Changing a nanobody against a bacterial STAS domain-containing protein

The starting design was a nanobody of 120 residues, modelled against a STAS domain-containing protein from bacteria. It sat on a helix near the target's C-terminus, touching it with its CDR loops and part of its framework. No experiments were involved: the structures and the effects on binding were all computed predictions.

Target sequence: MKVYIFGNGNIKFSEFEVLYLKPLQELVFNKGVEFIVCDFRGVDTLIMEYLKSETPNVTVLHIGEQPRYIPDRYRTKVSQWKVIGSFEDDEARDRYAIENCTHFIAKDFNSSPKRKSGTQKNIELCLTLGKEQIE

Starting nanobody sequence: QVQLQESGGGLVQAGGSLRLSCAASGSFGSFTSMGWYRQAPGKQRELVAAITSSGTPTYANSVKGRFTISRDNAANTVYLQMNSLKPEDTAVYYCNVVERLGGGIYKRYWGQGTQVTVSS

Predicted starting complex, target first:
């Protein structure tokens, strides 16, 4: 089970707690579950801060030479995390995450009738490629 | 409720062609994706091709260049043109659609499957 976790960069903590932490609480105890996250602000940062002491089974994806954010390694499991960079652009990084997951956790608050957010586009691609949404 | 009607399966010689169709009917909003999966005996079901509401296709590597997916949004129908068929393409082919229900909720529907058999 490989869970891709993503969402908005401007998420409120109350939204994060209800929509992300609740479904994660049982998954982090399952040693067979791997997590895929990116390196942006908001959901990405908040998820990494939650997981840093919970599981070594995390892959962090980024563009460029190093992640924009990764948690402190001191007294955490972050030293055991995988880090994959060198993607050409945001789309290539996100497609890698989506193609390599089996399940995803994501909610989008930033789309309107006139514009889809990157989170909404990635939710729809996950569903199109047959990935299972965890609620 | 969504009902899916698949057609176009059958027996064909290697190198031949088939066209699968799947029409959605019933009570539903819009489909964010439509696609085809297949399952050969003793194997796990796998994605063959899918297409978004905007017309963006995705293909499994094993069918890329031989299969073409398309959709008719007005008819709520998805098609799979299968050219240069190989014995390895033999499987039950399942139509799949994903309905956007609103409020961040999606529902996935499956067809009953149509047999494709490619003889050598």
């Amino acid at each position: 089970m490989k869970v891709y976790i993503f969402g908005n960069g401007n998420i409120k903590f109350s939204e994060f707690e209800v929509l992300y932490l609740k479904p994660l609480q049982e998954l982090v105890f399952n040693k067979g579950v791997e997590f895929i996250v990116c390196d942006f602000r908001g959901v990405d940062t908040l998820i990494m801060e939650y997981l840093k002491s919970e599981t070594p089974n995390v892959t962090v994806l980024h563009i460029g030479e190093q992640p924009r954010y990764i948690p402190d390694r001191y007294r955490t499991k972050v030293s055991q995390w995988k880090v994959i960079g060198s993607f050409e652009d945001d789309e290539a990084r996100d497609r890698y995450a989506i193609e390599n997951c089996t399940h995803f956790i994501a909610k989008d608050f930033n789309s309107s009738p006139k514009r889809k957010s990157g989170t909404q586009k990635n939710i729809e691609l996950c569903l199109t490629l047959g990935k299972e949404q965890i609620e | 409720q969504v009902q899916l009607q698949e057609s176009g399966g059958g027996l064909v010689q290697a190198g031949g062609s088939l066209r699968l169709s799947c029409a959605a009917s019933g009570s539903f909003g819009s489909f964010t994706s439509m696609g085809w999966y297949r399952q050969a005996p003793g194997k796990q079901r796998e994605l063959v091709a899918a297409i978004t509401s905007s017309g963006t296709p995705t293909y499994a590597n094993s069918v890329k260049g031989r299969f073409t997916i398309s959709r008719d949004n007005a008819a709520n129908t998805v098609y799979l043109q299968m050219n240069s068929l190989k014995p390895e393409d033999t499987a039950v082919y399942y139509c799949n659609v994903v309905e956007r229900l609103g409020g961040g909720i999606y529902k996935r529907y499956w067809g009953q499957g149509t047999q494709v058999t490619v003889s050598s």

Residues are numbered sequentially along each chain, without an antibody numbering scheme. In the binder's CDR1, Thr32 lay against target Glu124 and formed a hydrogen bond with it. Binder Ser33, with Ala50 and Thr52 from CDR2, gathered around target Thr128, while binder Thr58 and framework Leu47 rested on target Leu129. Framework Tyr37 made a hydrogen bond to the backbone of target Gly130. In CDR3, Val98 touched target Leu127, and Arg108 made a hydrogen bond to that leucine's backbone. Binder Tyr106 lay across target Ile123 and Leu127 and was hydrogen bonded to target Gln120.

Each variant was made from the best design so far and compared with it, beginning with this starting design.

The first variant, Tyr106Gln in CDR3, was predicted to diminish binding greatly. The tyrosine had covered target Ile123 and Leu127 while reaching Gln120, and with glutamine the model could not place the nanobody reliably. Glutamine can form hydrogen bonds but has no broad, flat face to lay over hydrophobic side chains, so the loss of the ring may have been part of the cost. The change was dropped.

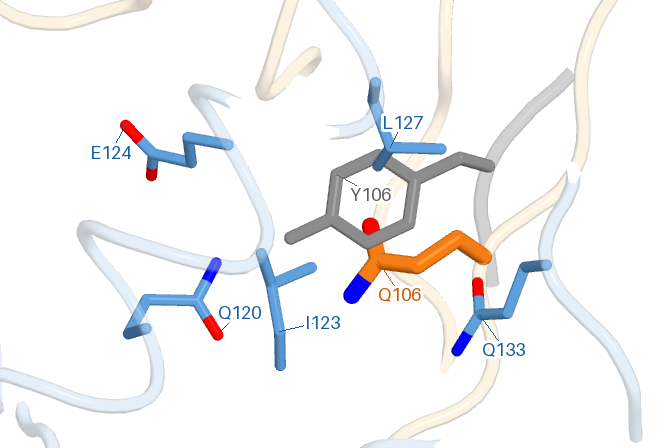
Tyr106Gln near target Gln120, Ile123, Glu124 and Leu127, with the old side chain in gray, the new one in orange and the target's residues in blue. The close-ups each come from a single predicted structure, whose polar contacts are dashed; the text goes by what most predictions agree on, which may be fewer bonds.

The next variant combined Arg100Lys and Arg108Ser, both in CDR3, and its predicted binding was much weaker. Binder Arg100 had only grazed target Gln120 and Glu124, whereas Arg108 had bonded to the backbone of target Leu127. Lysine keeps a positive charge, while serine gives up both charge and reach, making Arg108Ser the more drastic change chemically. However, the variant had no dependable bound structure, and this pair alone could not show which change was responsible. Neither was kept.

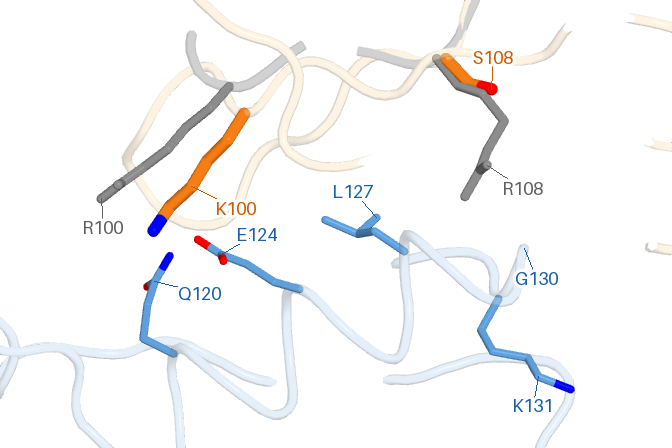
Arg100Lys and Arg108Ser, laid onto the earlier design's pose, with target Gln120, Glu124, Leu127 and Gly130.

Gly104Pro, in CDR3, was predicted to be harmful. The glycine had made only glancing contact with target Lys107, Gln133 and Glu135, and the proline variant's position on the target was uncertain. Such faint contacts do little to explain the result. Glycine permits backbone angles that proline's ring forbids, so the change may have disturbed the shape of the loop. The starting design remained the best so far.

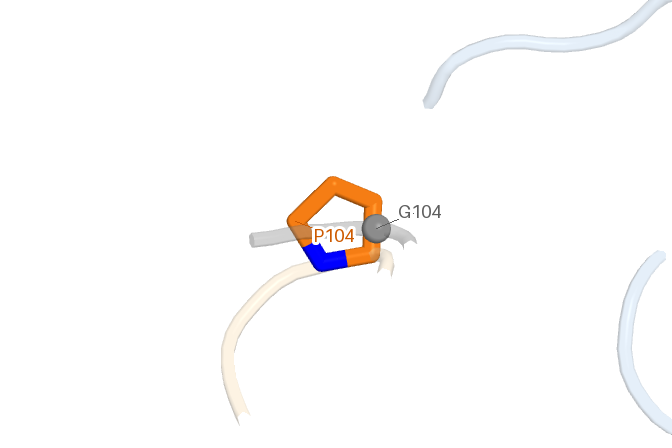
Gly104Pro in close-up, with no target residue near enough to be drawn.

A variant carrying Ala50Leu in CDR2 and Tyr106Phe in CDR3 was far less likely to bind, by the model. Binder Ala50 had sat against target Thr128, where a leucine might be too bulky. Phenylalanine preserved the ring that had covered target Ile123 and Leu127, but lacked the hydroxyl for a hydrogen bond to Gln120. No trustworthy arrangement of the complex emerged, and either change, or both, could have been the cause. The pair was set aside.

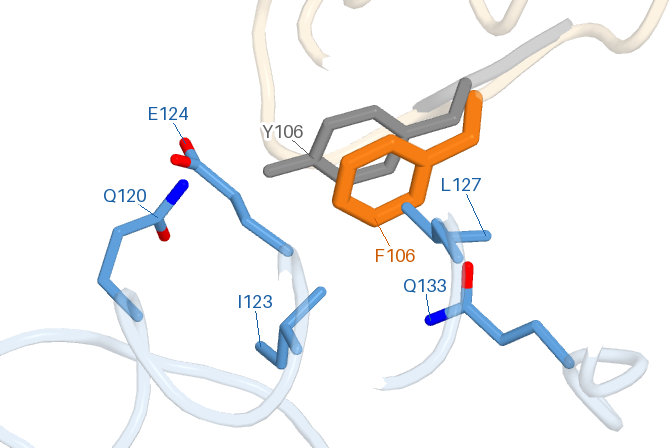
Tyr106Phe, with the variant superimposed on the earlier design's pose, beside target Gln120, Ile123, Glu124 and Leu127.

Arg108Ser on its own was expected to hurt severely. The binder's arginine had reached the backbone of target Leu127, and with serine the model found no convincing way to seat the nanobody. Backbone carbonyls near the end of a helix often lack partners and suit a long, positively charged hydrogen bond donor, whereas serine was probably too short. This change, again rejected, was therefore enough to cause a large predicted loss without Arg100Lys.

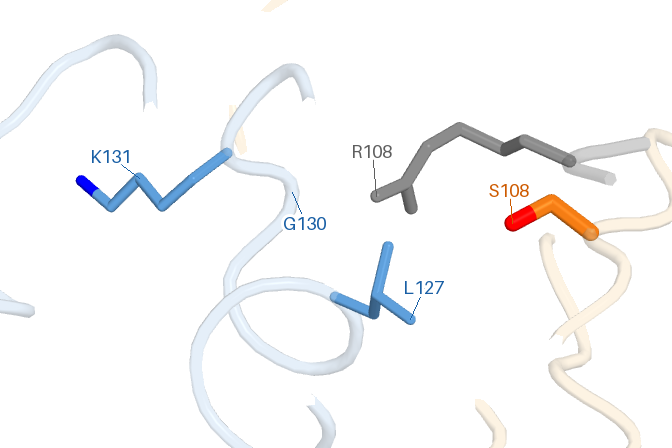
Arg108Ser beside target Leu127, Gly130 and Lys131.

With Tyr106Arg, predicted binding was far weaker. The tyrosine's contacts with target Gln120, Ile123 and Leu127 gave way to a complex too uncertain to interpret. Arginine is large and donates hydrogen bonds, and the target's acidic Glu124 was nearby, but a flexible chain with a charged tip was apparently a poor substitute for tyrosine on this largely hydrophobic patch. Tyrosine stayed.

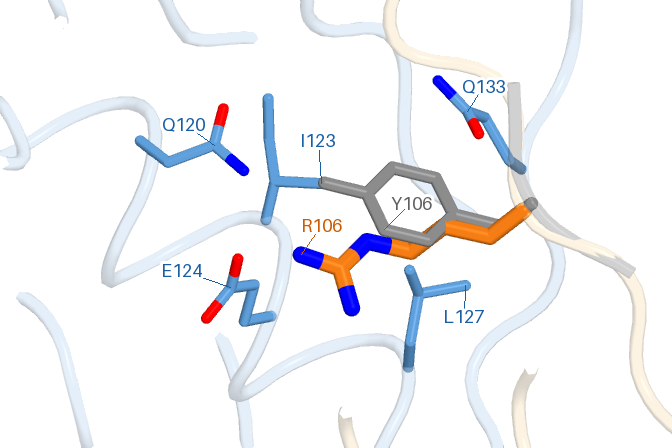
Tyr106Arg, laid onto the earlier design's pose, with target Gln120, Ile123, Glu124 and Leu127.

Ala50Leu and Thr52Pro, made together in CDR2, were predicted to be very harmful. Both original residues had rested against target Thr128, and the variant could not be positioned with confidence. Leucine may have crowded the target threonine, and proline may have distorted the binder's backbone. Neither was carried forward. Ala50Leu had now appeared in two unfavorable pairs, but its own effect could not be separated from those of its partners.

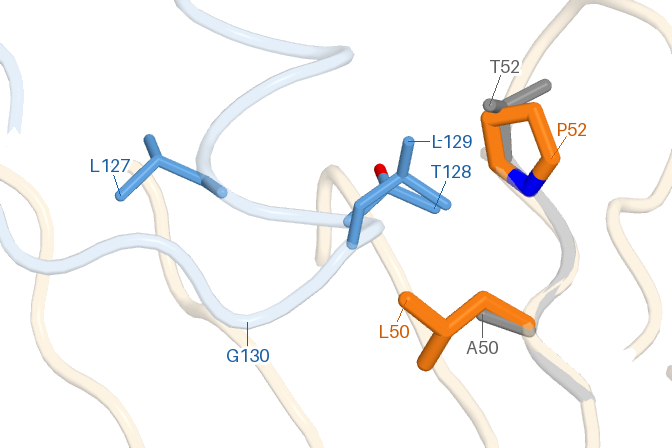
Ala50Leu and Thr52Pro, superimposed on the earlier design's pose, near target Leu127, Thr128, Leu129 and Gly130.

Tyr106Asp was predicted to diminish binding sharply. It replaced the ring over target Ile123 and Leu127 with a short, negatively charged side chain, and the model settled on no clear binding arrangement. Aspartate is costly to bury against hydrophobic groups, probably could not reach target Gln120, and may have been repelled by target Glu124. The change was discarded.

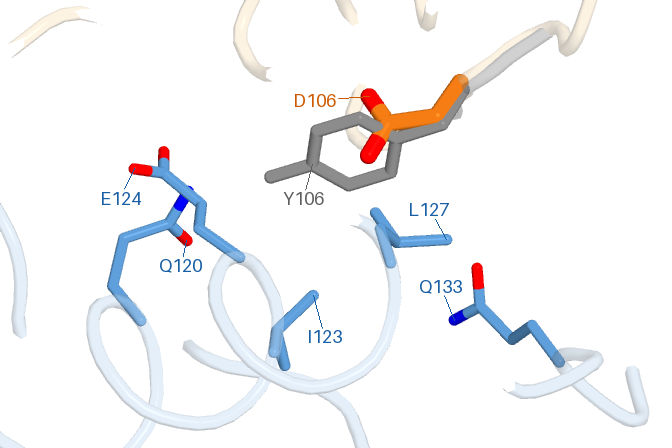
Tyr106Asp, placed on the earlier design's pose, among target Gln120, Ile123, Glu124 and Leu127.

Tyr106Phe, this time alone, made the nanobody much less likely to bind, by the model. Only the hydroxyl had been removed, yet the binder's placement again became unreliable. A ring able to cover target Ile123 and Leu127 was evidently insufficient without the group that could bond to Gln120. Taken with the glutamine, arginine and aspartate variants, this suggested that position 106 needed an aromatic face and a polar tip together. The starting design was still the best so far.

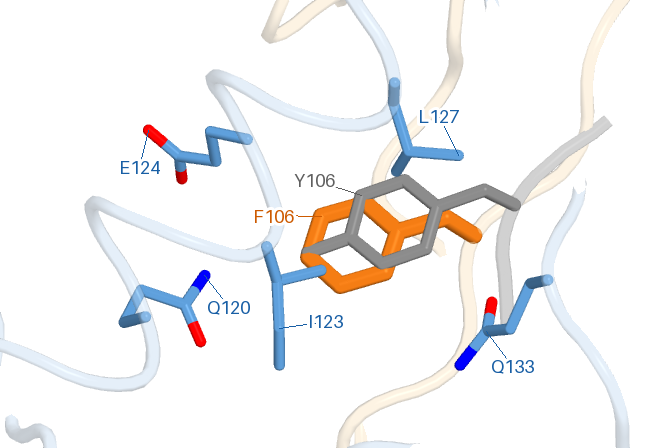
Tyr106Phe next to target Gln120, Ile123, Glu124 and Leu127.

Thr58Tyr, in CDR2, was predicted to boost binding greatly. The threonine had touched only target Leu129, whereas the tyrosine kept that contact and spread onto target Arg95, Leu125 and Thr128. An aromatic ring suits such a surface, since it can lie against leucines and along an arginine side chain. The hydrogen bond from binder Tyr37 to the backbone of target Gly130 disappeared, but the broader packing apparently outweighed it. This variant became the best design so far, and Tyr58 was carried forward.

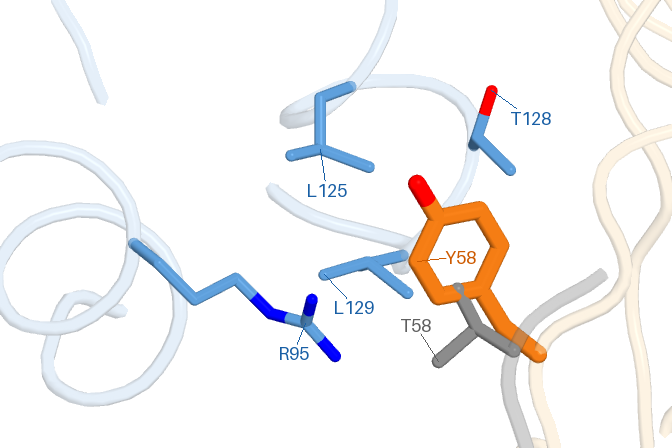
Thr58Tyr with target Arg95, Leu125, Thr128 and Leu129.

On that new background, Arg108Trp was expected to hurt badly. Tryptophan lay against target Leu127 and Gly130, but the arginine's hydrogen bond to the Leu127 backbone was gone, and binder Val98 lost its contact with the same leucine. Both a small side chain and a large aromatic one had now fared poorly here, suggesting that arginine's hydrogen bond or charge mattered more than bulk. Arginine was retained.

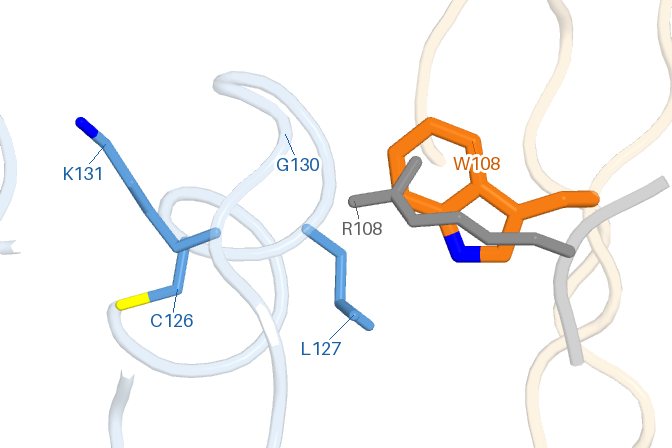
Arg108Trp beside target Cys126, Leu127, Gly130 and Lys131.

Ser53Gly, in CDR2, was predicted to be harmless, leaving modelled binding about the same. Neither the serine nor the glycine kept a consistent contact with the target, which fits a position whose side chain contributed little to the interface. The change was not adopted.

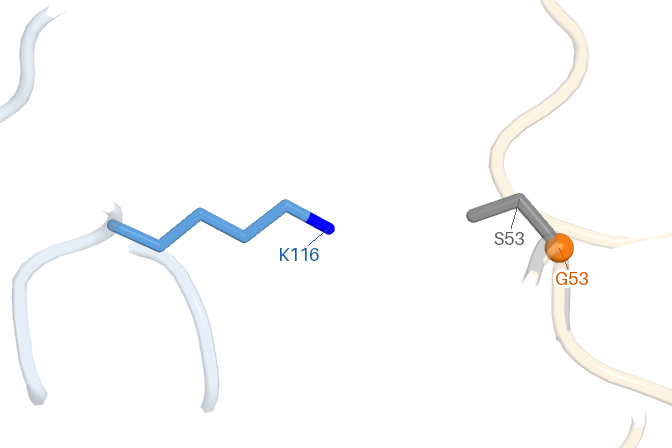
Ser53Gly shown with target Lys116.

Ser33Tyr, in CDR1, gave much weaker predicted binding. The small serine had fitted against target Thr128, and with tyrosine there was no credible model of the complex. The likeliest explanation is a lack of room: a ring had found open surface from position 58, but at position 33 it probably collided with the target helix. Serine stayed in place.

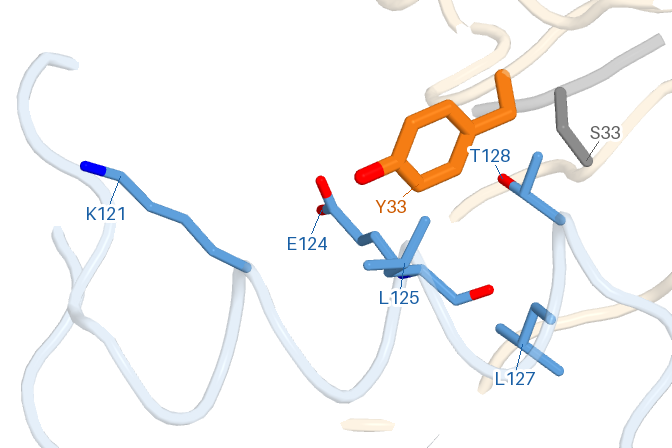
Ser33Tyr near target Lys121, Glu124, Leu125 and Thr128.

Gly104Pro, now made in the design containing Tyr58, was again predicted to be harmful. The glycine had brushed target Lys107, and the proline brushed target Asp108 instead, a shift too small to account for the outcome. A similar result on two backgrounds supported the idea that proline constrained CDR3 unfavorably while adding no useful contact. It was left out.

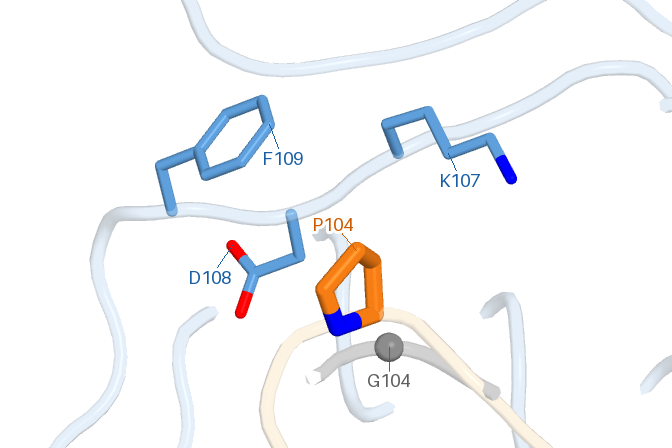
Gly104Pro beside target Lys107, Asp108 and Phe109.

The combination of Tyr58Arg and Arg108Gly was predicted to diminish binding greatly. It removed both the ring lying on target Arg95, Leu125, Thr128 and Leu129 and the side chain bonded to the Leu127 backbone, and the model could no longer locate the binder with any certainty. An arginine at position 58 might also have been repelled by target Arg95. Since losing Arg108 had already been costly in other variants, the share due to Tyr58Arg was unknown. Both changes were dropped.

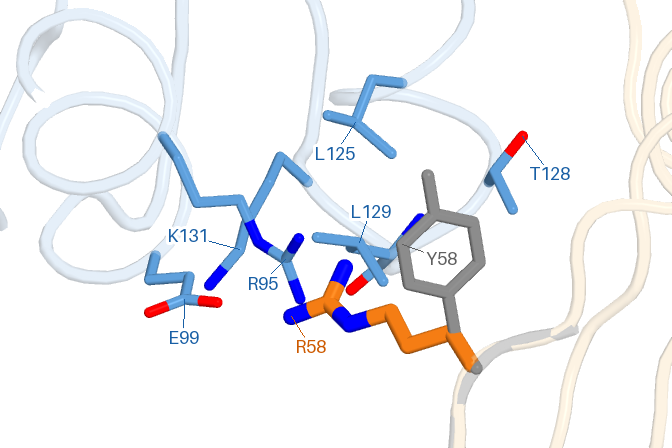
Tyr58Arg, with the variant laid onto the earlier design's pose, near target Arg95, Leu125, Thr128 and Leu129.

Thr32Val in CDR1 and Gly104Asn in CDR3 were together predicted to be helpful. Valine, similar in shape to threonine, stayed against target Glu124 but gave up the hydrogen bond to it. Where glycine had only skimmed target Lys107, asparagine settled against that lysine and made a hydrogen bond to the backbone of target Asp108. Asparagine tolerates some of the backbone angles favored by glycine, which may explain why it was accommodated where proline was not.

Elsewhere, binder Thr52 regained contact with target Thr128. Binder Tyr106, which in the preceding best design had touched and bonded to target Glu124, left it for a hydrogen bond to Gln120. The new loop contact was a plausible source of the gain, but neither change was tested alone, so the credit belonged to the pair. Both joined Tyr58 in the best design so far.

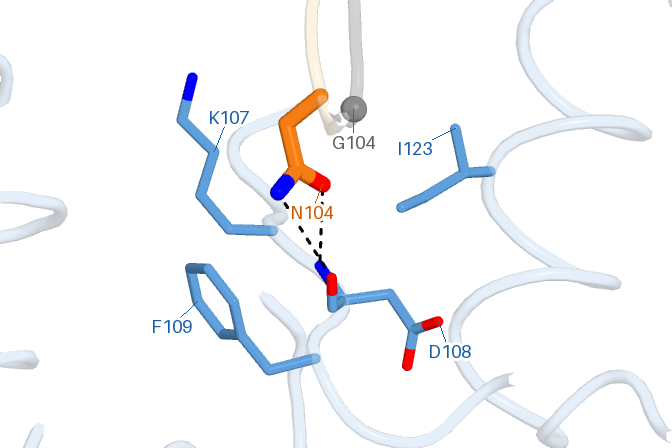
Gly104Asn with target Lys107, Asp108, Phe109 and Ile123.

With Gly103Gln, in CDR3, predicted binding was stronger. The glycine had made no lasting contact, while the glutamine reached target Phe109, in the loop already engaged by binder Asn104. Glutamine's methylene groups and flat amide can lie against an aromatic ring, and this added packing probably contributed. Binder Tyr106 moved its hydrogen bond from target Gln120 back to Glu124 and lay against that residue again, while binder Thr52 lost its contact with target Thr128. The change was kept.

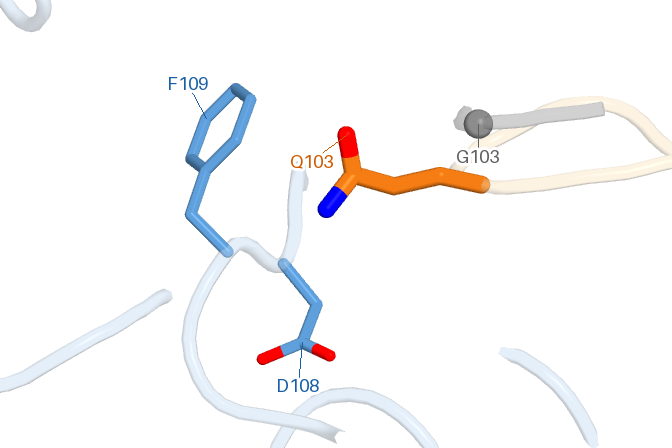
Gly103Gln beside target Asp108 and Phe109.

The best design overall thus carried Thr32Val, Thr58Tyr, Gly103Gln and Gly104Asn. Its predicted binding was far stronger than that of the starting design, and its interface was modelled with confidence.

Final nanobody sequence: QVQLQESGGGLVQAGGSLRLSCAASGSFGSFVSMGWYRQAPGKQRELVAAITSSGTPYYANSVKGRFTISRDNAANTVYLQMNSLKPEDTAVYYCNVVERLGQNIYKRYWGQGTQVTVSS

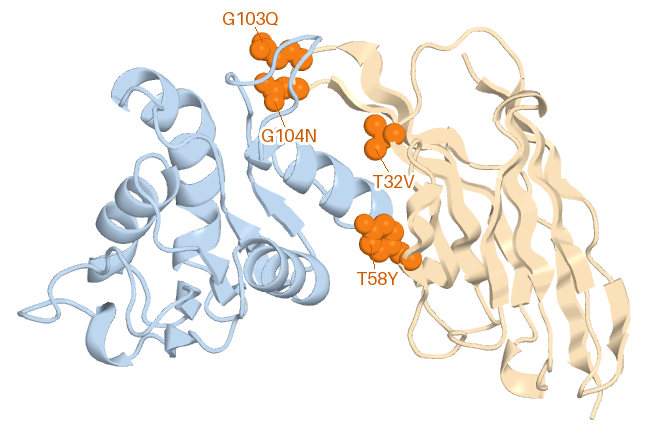
The whole final complex, with the target in pale blue, the binder in pale orange and the side chains that differ from the start as orange spheres.

For this target, the predictions favored a binder that covered the exposed hydrophobic residues of the helix from Ile123 to Leu129 and made hydrogen bonds around them. Binder positions 58, 106 and 108 appeared to carry the interface. Position 58 did best with a tyrosine spanning target Arg95, Leu125 and Leu129. Position 106 called for tyrosine too, with its ring on target Ile123 and Leu127 and its hydroxyl available to Gln120 or Glu124. Position 108 called for arginine, long enough to bond to the Leu127 backbone. Binder Leu47 and Val98 supplied hydrophobic support, and the small Ser33 and Ala50 fitted around target Thr128.

The predictions also favored extending CDR3 contacts to the target loop from Lys107 to Phe109 with neutral amide side chains: glutamine at 103 and asparagine at 104, the latter introduced only together with valine at 32. They argued against replacing Tyr106, even with phenylalanine, against exchanging Arg108 for a small or aromatic residue, and against a bulky ring at 33 or proline at 104. Leucine at 50, proline at 52 and arginine at 58 appeared only in unfavorable pairs, so the case for avoiding each was less certain.